Student: This site on a TfoX N-terminal domain-containing protein from Euryarchaeota mixes greasy side chains with basic ones, mostly on loops. How can an antibody cover the former while satisfying the latter?

The target is: MPFYTETESQQVREKFEEIVLPWPEVTKKKMFGSPTYSARGTIFAMLVNGGIILSQLDEAQKAALLSGTDAEYFVAHGRVIKKWVLIRIQDTGEVERFIPFIEASYHRAMK

The starting Fv is: VH: QVKLVQSGAEVKKPGASVKVSCKASGYTITDYLTAWVRQAPGQGLEWIGEIILVPDFPNYAQKFQGRATMTADTSTSTVYMELSSLRSEDTAVYYCARSLDDYFVPDVWGQGTTVTVSS VL: DIQMTQSPSSLSASVGDRVTITCQASQDISKYLNWYQQKPGKAPKLLIYYADKLQSGVPSRFSGSGSGTDYTFTISSLQPEDIATYYCQQDKGKSVTFGGGTKVEIK

Tutor: Every structure and binding effect we discuss is predicted by computation, not measured. Numbering runs sequentially along each chain, without an antibody scheme.

Initially, heavy-chain Asp31 and Glu50 form salt bridges with target Lys29 and Arg79, respectively. Heavy-chain Phe104, in CDR-H3, sits among target Phe3, Phe32, Ala76 and His77. Each mutant is built from and compared with the best design so far, the reference.

Student: What happens with light-chain Tyr32Asn, Tyr50Ile and Lys92His?

Tutor: Predicted affinity is far lower. In the reference, the tyrosines lie against target His77 and Met1, and the lysine grazes His77 and Gly78. Losing aromatic surface may matter, but the mutant has no reliable pose to check.

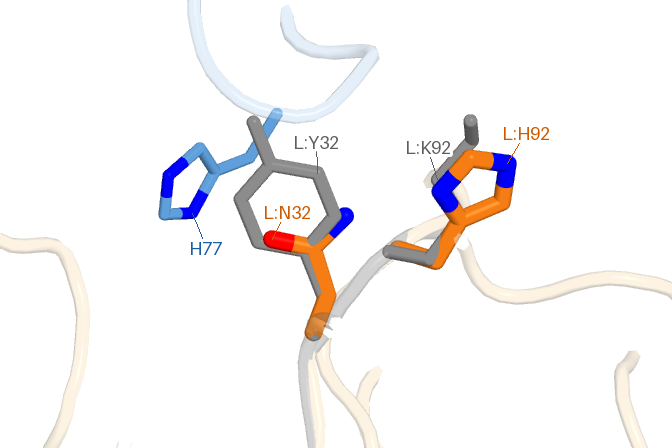
Light-chain Lys92His and Tyr32Asn are overlaid on the reference pose near target His77, with old side chains gray, new ones orange and the target blue. Dashes in these pictures mark polar contacts in a single prediction; the discussion ignores those that don't recur across predictions.

Student: And heavy-chain Pro55Phe, Phe57Ile and Phe104Tyr?

Tutor: The modelled interaction gets much weaker, and its geometry is uncertain. In CDR-H2, Pro55 originally meets target Lys83 and Trp84, and Phe57 meets Arg79. Reshaping both while adding a hydroxyl near target Phe3 and Phe32 may spoil the fit.

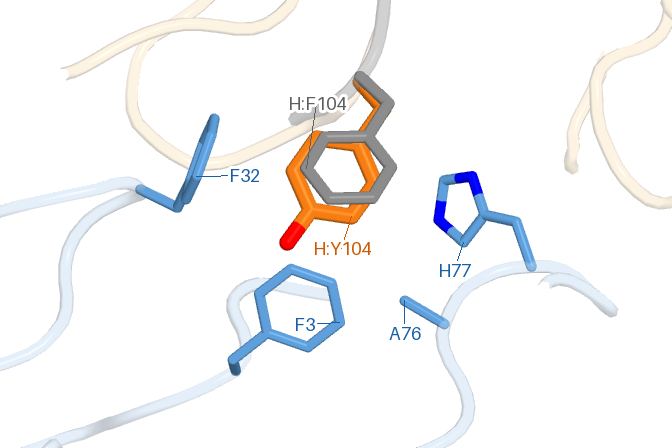
Heavy-chain Phe104Tyr is overlaid on the reference pose among target Phe3, Phe32, Ala76 and His77.

Student: What about heavy-chain Asp102Asn, Phe104Leu and Val105Thr?

Tutor: Predicted affinity is far higher, and this becomes the reference. Where Asp102 hydrogen-bonds to the backbone of target Gly33, the neutral asparagine rests against Pro2 and Gly33 and pairs backbone to backbone with Phe3 and Phe32. The leucine keeps target Phe3, Ala76 and His77, trading Phe32 for Arg79. Neither residue at 105 makes lasting contact.

Heavy-chain Asp31 and light-chain Tyr50 also gain hydrogen bonds to the target backbone, while heavy-chain Asp101 loses one. CDR-H3 seems to settle differently, though no single change can take the credit.

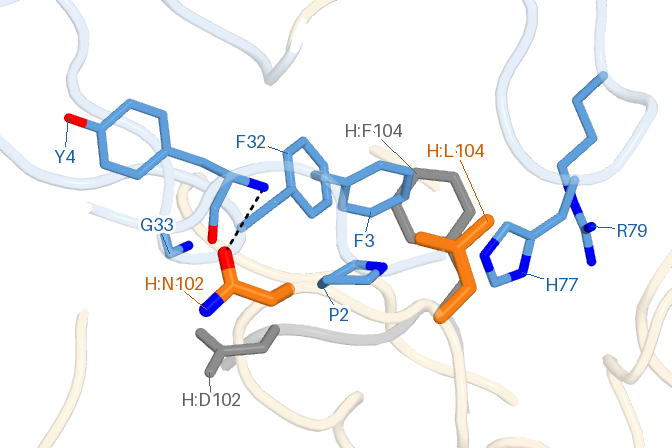
Heavy-chain Phe104Leu and Asp102Asn appear with target Pro2, Phe3, Phe32, Gly33, His77 and Arg79.

Student: How does heavy-chain Tyr32Val with light-chain Asp91Tyr fare?

Tutor: It is expected to be a much weaker binder, with no dependable placement. Heavy-chain Tyr32 only brushes target Phe32, but Asp91 in CDR-L3 makes backbone hydrogen bonds with target His77 and Arg79. A bulky ring may not fit that polar spot.

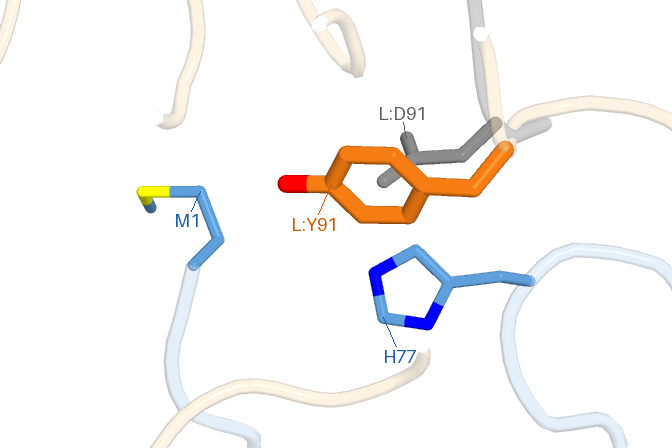
Light-chain Asp91Tyr is shown with target Met1 and His77.

Student: Suppose we take heavy-chain Leu33Tyr and Val54Tyr with light-chain Asp91Thr?

Tutor: The predicted effect is strongly negative, and no clear pose emerges. In the reference, Leu33 skims target Phe32 and Val54 leans on target Met31. Tyrosines could crowd these surfaces, while threonine removes a negative charge near target Arg79.

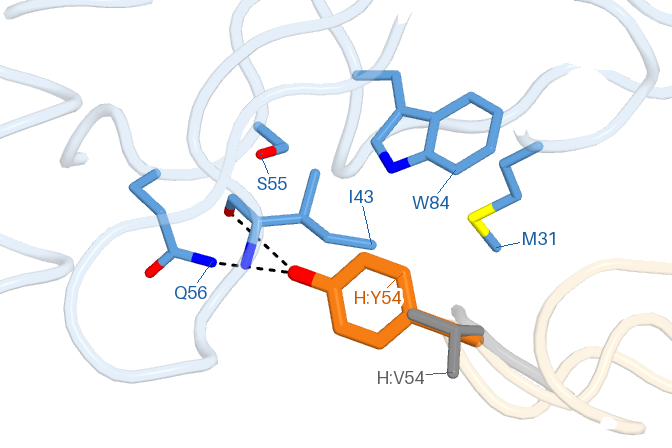
Heavy-chain Val54Tyr is shown with target Met31, Ile43 and Trp84.

Student: And heavy-chain Tyr103Asp with light-chain Lys92His?

Tutor: Predicted affinity is much lower. The tyrosine covers target Met1 and Pro2, and the lysine shares a backbone hydrogen bond with target Gly78. Either contact could be disturbed, but the mutant's structure is too uncertain to say.

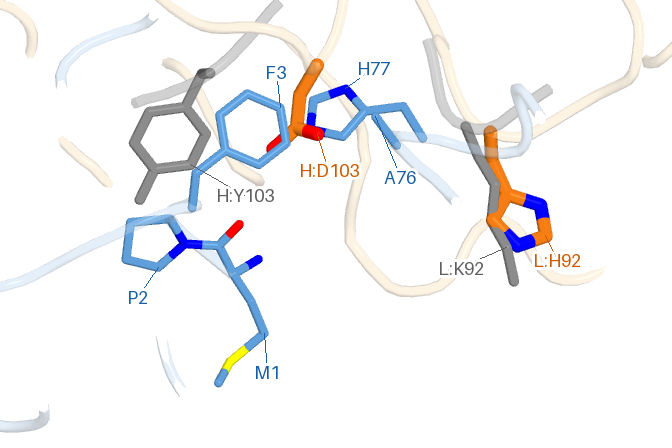
Heavy-chain Tyr103Asp and light-chain Lys92His are overlaid on the reference pose near target Met1, Pro2 and His77.

Student: What about heavy-chain Tyr103Asp with heavy-chain Pro55Ala?

Tutor: The modelled interaction gets stronger, and both changes carry forward. Asp103 exchanges the ring's packing for a hydrogen bond to target His77. The smaller Ala55 keeps target Trp84 but releases Ile81. Light-chain Asp91 gains a salt bridge with target Arg79 and a hydrogen bond to His77, and heavy-chain Val54 gains a backbone hydrogen bond with target Lys83. Some contacts with target Pro2, Phe32 and Gly33 disappear.

Aspartate is thus acceptable at 103, which casts suspicion on light-chain Lys92His in the previous mutant.

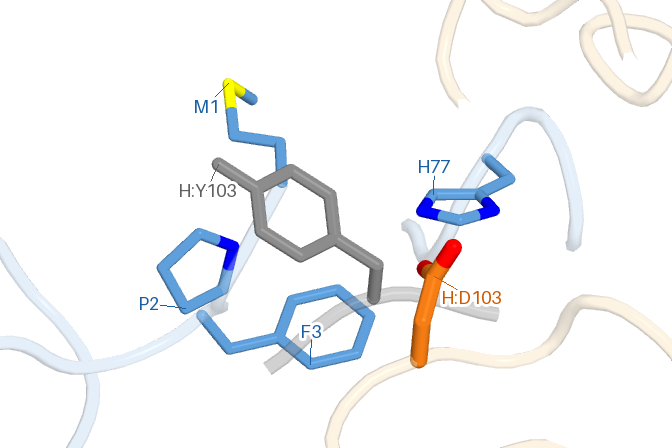
Heavy-chain Tyr103Asp appears beside target Met1, Pro2, Phe3 and His77.

Student: What do heavy-chain Tyr32Phe, Val54Ile and Asp103Val do?

Tutor: They make the modelled interaction far weaker, leaving the pose unresolved. A valine side chain cannot replace the aspartate's hydrogen bond to target His77, and isoleucine adds bulk where Val54 meets target Met31 and Ile43. Either might hurt, as might removing the hydroxyl from Tyr32, despite its faint contact.

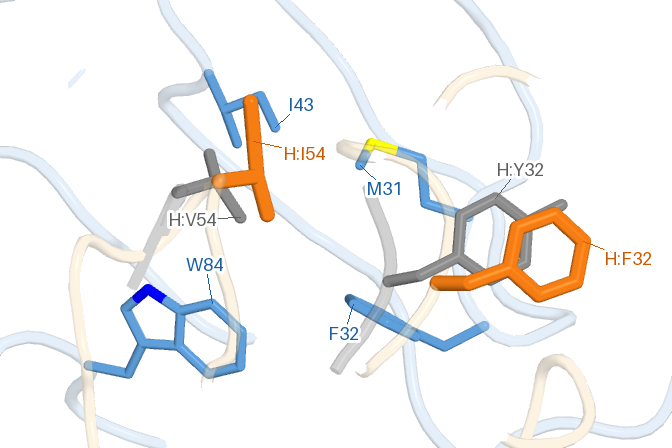
Heavy-chain Val54Ile and Tyr32Phe appear with target Met31, Phe32, Ile43 and Trp84.

Student: And heavy-chain Leu104Arg with light-chain Asp91Pro?

Tutor: This is expected to be a far weaker binder. No trustworthy pose remains, but arginine would bring charge to where leucine nestles against target Phe3, Phe32 and the already positive Arg79. Proline also removes a carboxylate that pairs with Arg79.

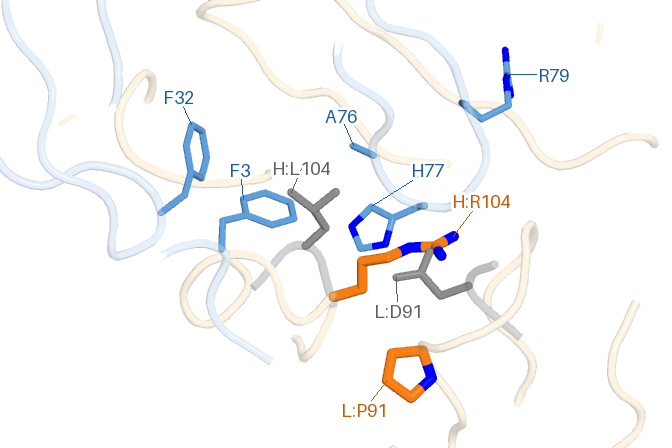
Heavy-chain Leu104Arg and light-chain Asp91Pro appear with target Phe3, Phe32, His77 and Arg79.

Student: How about heavy-chain Leu33Lys and Leu104Met?

Tutor: The predicted effect is large and negative, with no settled geometry. Lysine puts a charge near target Phe32, while methionine stays greasy but is more flexible than leucine. I suspect the charge, though the changes are not separated.

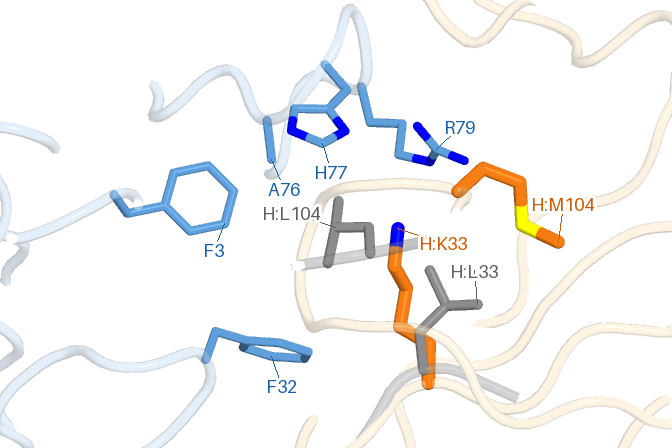
Heavy-chain Leu104Met and Leu33Lys are overlaid on the reference pose near target Phe3, Phe32 and Arg79.

Student: What follows from heavy-chain Leu100Ser and Asp107Ala with light-chain Ser95His?

Tutor: Predicted affinity is higher, making this the reference. None of these positions holds a steady target contact before or after, so the effect is presumably indirect, perhaps through loop shape. Heavy-chain Asp31 gains packing with target Lys29, heavy-chain Val54 shifts from target Ile43 to Trp84, and light-chain Asp91 adds a backbone hydrogen bond with target His77. Contacts with target Ala76 and Gly78 are lost.

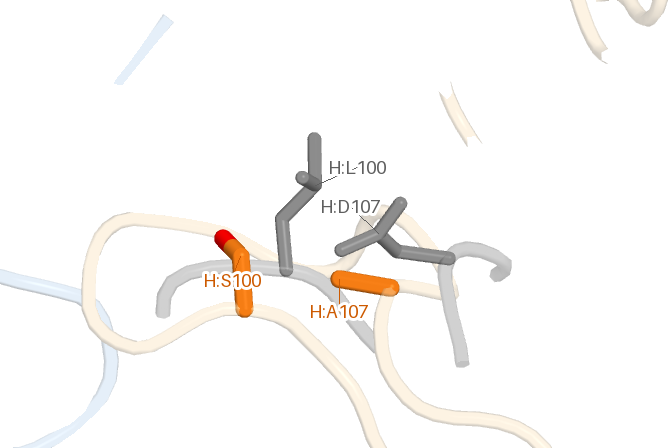
Heavy-chain Leu100Ser and Asp107Ala are shown with no target residue near enough to draw.

Student: And heavy-chain Ala55Gly, Asp101Arg and Asp103Ile?

Tutor: The modelled interaction gets much weaker, and the antibody cannot be placed reliably. Glycine removes the methyl group beside target Trp84. In the reference, Asp101 pairs its backbone with target Phe32 and Gly33, and Asp103 now hydrogen-bonds to the backbone of target Met1. Replacing both acids may suit this basic site poorly.

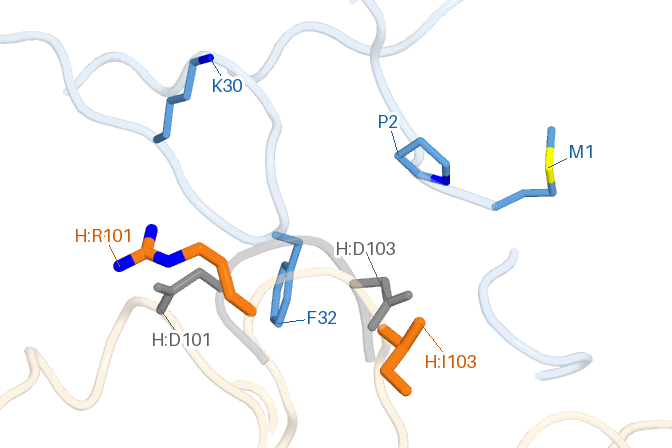
Heavy-chain Asp101Arg and Asp103Ile appear with target Met1, Pro2, Lys30 and Phe32.

Student: What about heavy-chain Asp103Tyr and Leu104Phe with light-chain Asp91Thr?

Tutor: Predicted affinity is lower. Tyrosine lies against target Met1 in place of the hydrogen bond, and phenylalanine adds contact with Ala76 and His77. Threonine, however, only grazes target His77 and Arg79, losing the hydrogen bonds and salt bridge. Heavy-chain Glu50 and Ile52 also lose packing. The new contacts, including light-chain hydrogen bonds to target Met1, apparently fail to compensate.

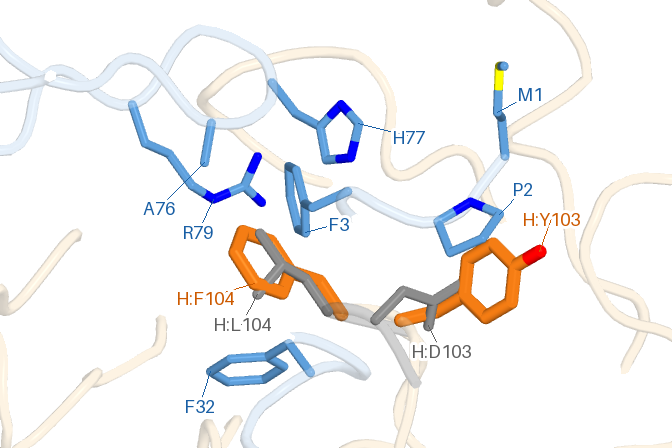
Heavy-chain Leu104Phe and Asp103Tyr appear with target Met1, Phe3, Phe32, Ala76, His77 and Arg79.

Student: And heavy-chain Asn102Asp and Ala107Asp with light-chain Lys94Pro?

Tutor: Predicted affinity is about the same, so the reference stays. By now heavy-chain 102 only skims target Pro2, Phe32 and Gly33, with either side chain. Light-chain 94 remains similarly marginal, and heavy-chain 107 has no lasting contact, which may explain the tolerance.

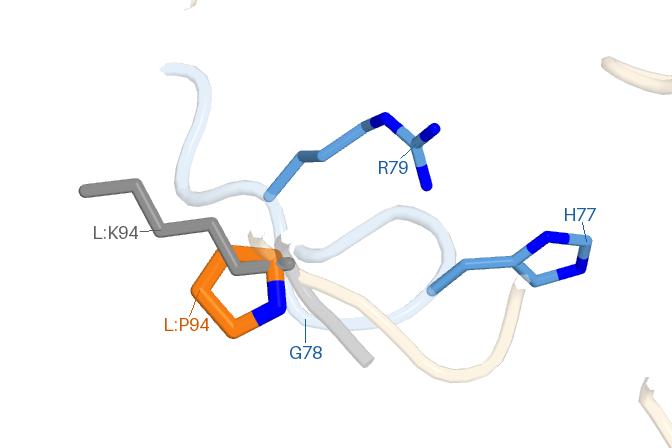
Light-chain Lys94Pro is shown near target His77, Gly78 and Arg79.

Student: How do heavy-chain Asn102Thr and Leu104Phe fare with light-chain Lys53Ser?

Tutor: The predicted effect is roughly neutral, and they are not kept. Threonine stays peripheral, phenylalanine adds target Ala76 to the leucine's contacts, and serine gives up the lysine's packing against target Met1. Either hydrophobic residue seems workable at 104, although gains and losses could cancel.

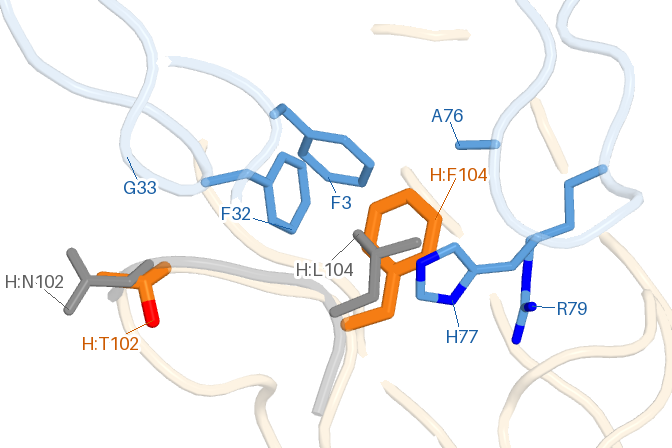
Heavy-chain Leu104Phe and Asn102Thr appear with target Phe3, Phe32, Gly33, Ala76 and Arg79.

Student: What about heavy-chain Asn59Glu and Ser99Met with light-chain Tyr50Met?

Tutor: That mutant is expected to be a much weaker binder, without a convincing pose. The asparagine and serine lightly touch target Arg79 and Phe32, respectively, and the tyrosine rests on Met1. Longer heavy-chain side chains might crowd the interface, but the contacts don't establish a cause.

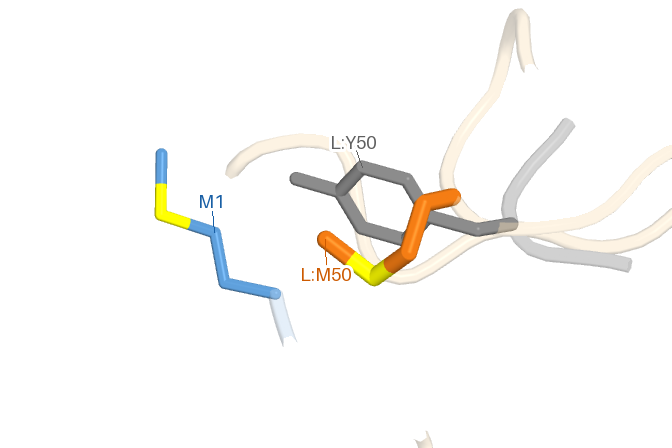
Light-chain Tyr50Met is shown beside target Met1.

Student: And heavy-chain Asp31Glu with light-chain Tyr50Val?

Tutor: The modelled interaction is essentially unchanged, and the reference stands. Glutamate preserves the salt bridge with target Lys29 and the packing against Lys29 and Met31. Valine scarcely reaches target Met1, suggesting that the ring at light-chain 50 is dispensable here.

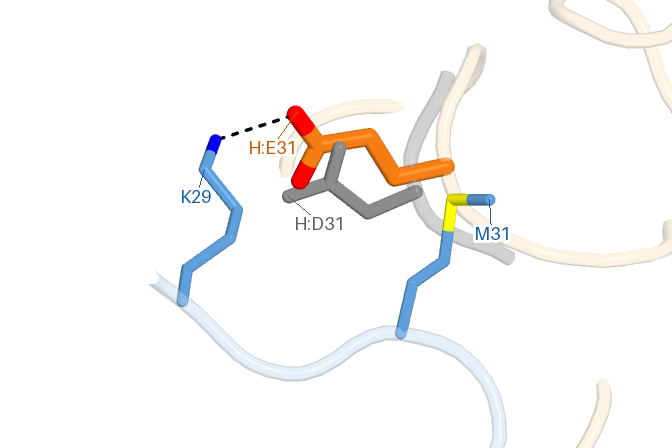
Heavy-chain Asp31Glu is shown with target Lys29 and Met31.

Student: Which design comes out best overall?

Tutor: The predictions favor this one: VH: QVKLVQSGAEVKKPGASVKVSCKASGYTITDYLTAWVRQAPGQGLEWIGEIILVADFPNYAQKFQGRATMTADTSTSTVYMELSSLRSEDTAVYYCARSSDNDLTPAVWGQGTTVTVSS VL: DIQMTQSPSSLSASVGDRVTITCQASQDISKYLNWYQQKPGKAPKLLIYYADKLQSGVPSRFSGSGSGTDYTFTISSLQPEDIATYYCQQDKGKHVTFGGGTKVEIK

It carries heavy-chain Pro55Ala, Leu100Ser, Asp102Asn, Tyr103Asp, Phe104Leu, Val105Thr and Asp107Ala, plus light-chain Ser95His. Its predicted affinity is far higher than the starting design's, and its interface is modelled with confidence.

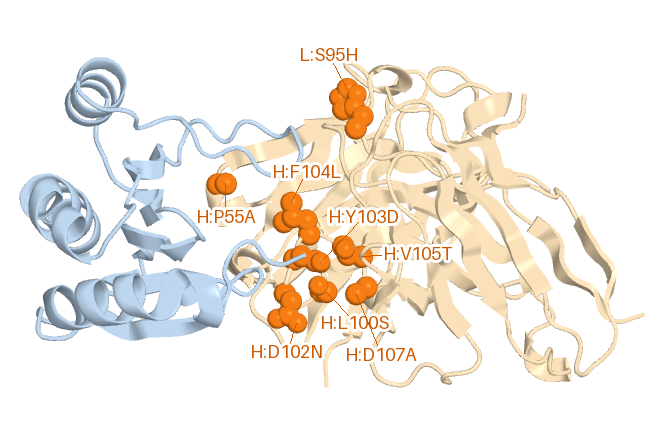
The whole final complex shows the target in pale blue, the antibody in pale orange and the changed side chains as orange spheres.

Student: So what does this target want from a binder?

Tutor: The predictions favor acids facing its basic residues: aspartate or glutamate at heavy-chain 31 for target Lys29, and heavy-chain Glu50 with light-chain Asp91 for target Arg79. That light-chain aspartate also holds target His77. They favor leucine or phenylalanine at heavy-chain 104 against target Phe3 and Phe32, supported by heavy-chain Leu33 and Ile52, with compact heavy-chain Val54 and Ala55 beside target Trp84. Heavy-chain Asp101 and Asp103 supply hydrogen bonds to the target's loop backbones.

They disfavor replacing light-chain Asp91, placing histidine at light-chain 92, enlarging heavy-chain 54, or adding positive charge at heavy-chain 33, 101 or 104. Each of these changes comes bundled with others, so the warnings remain inferences.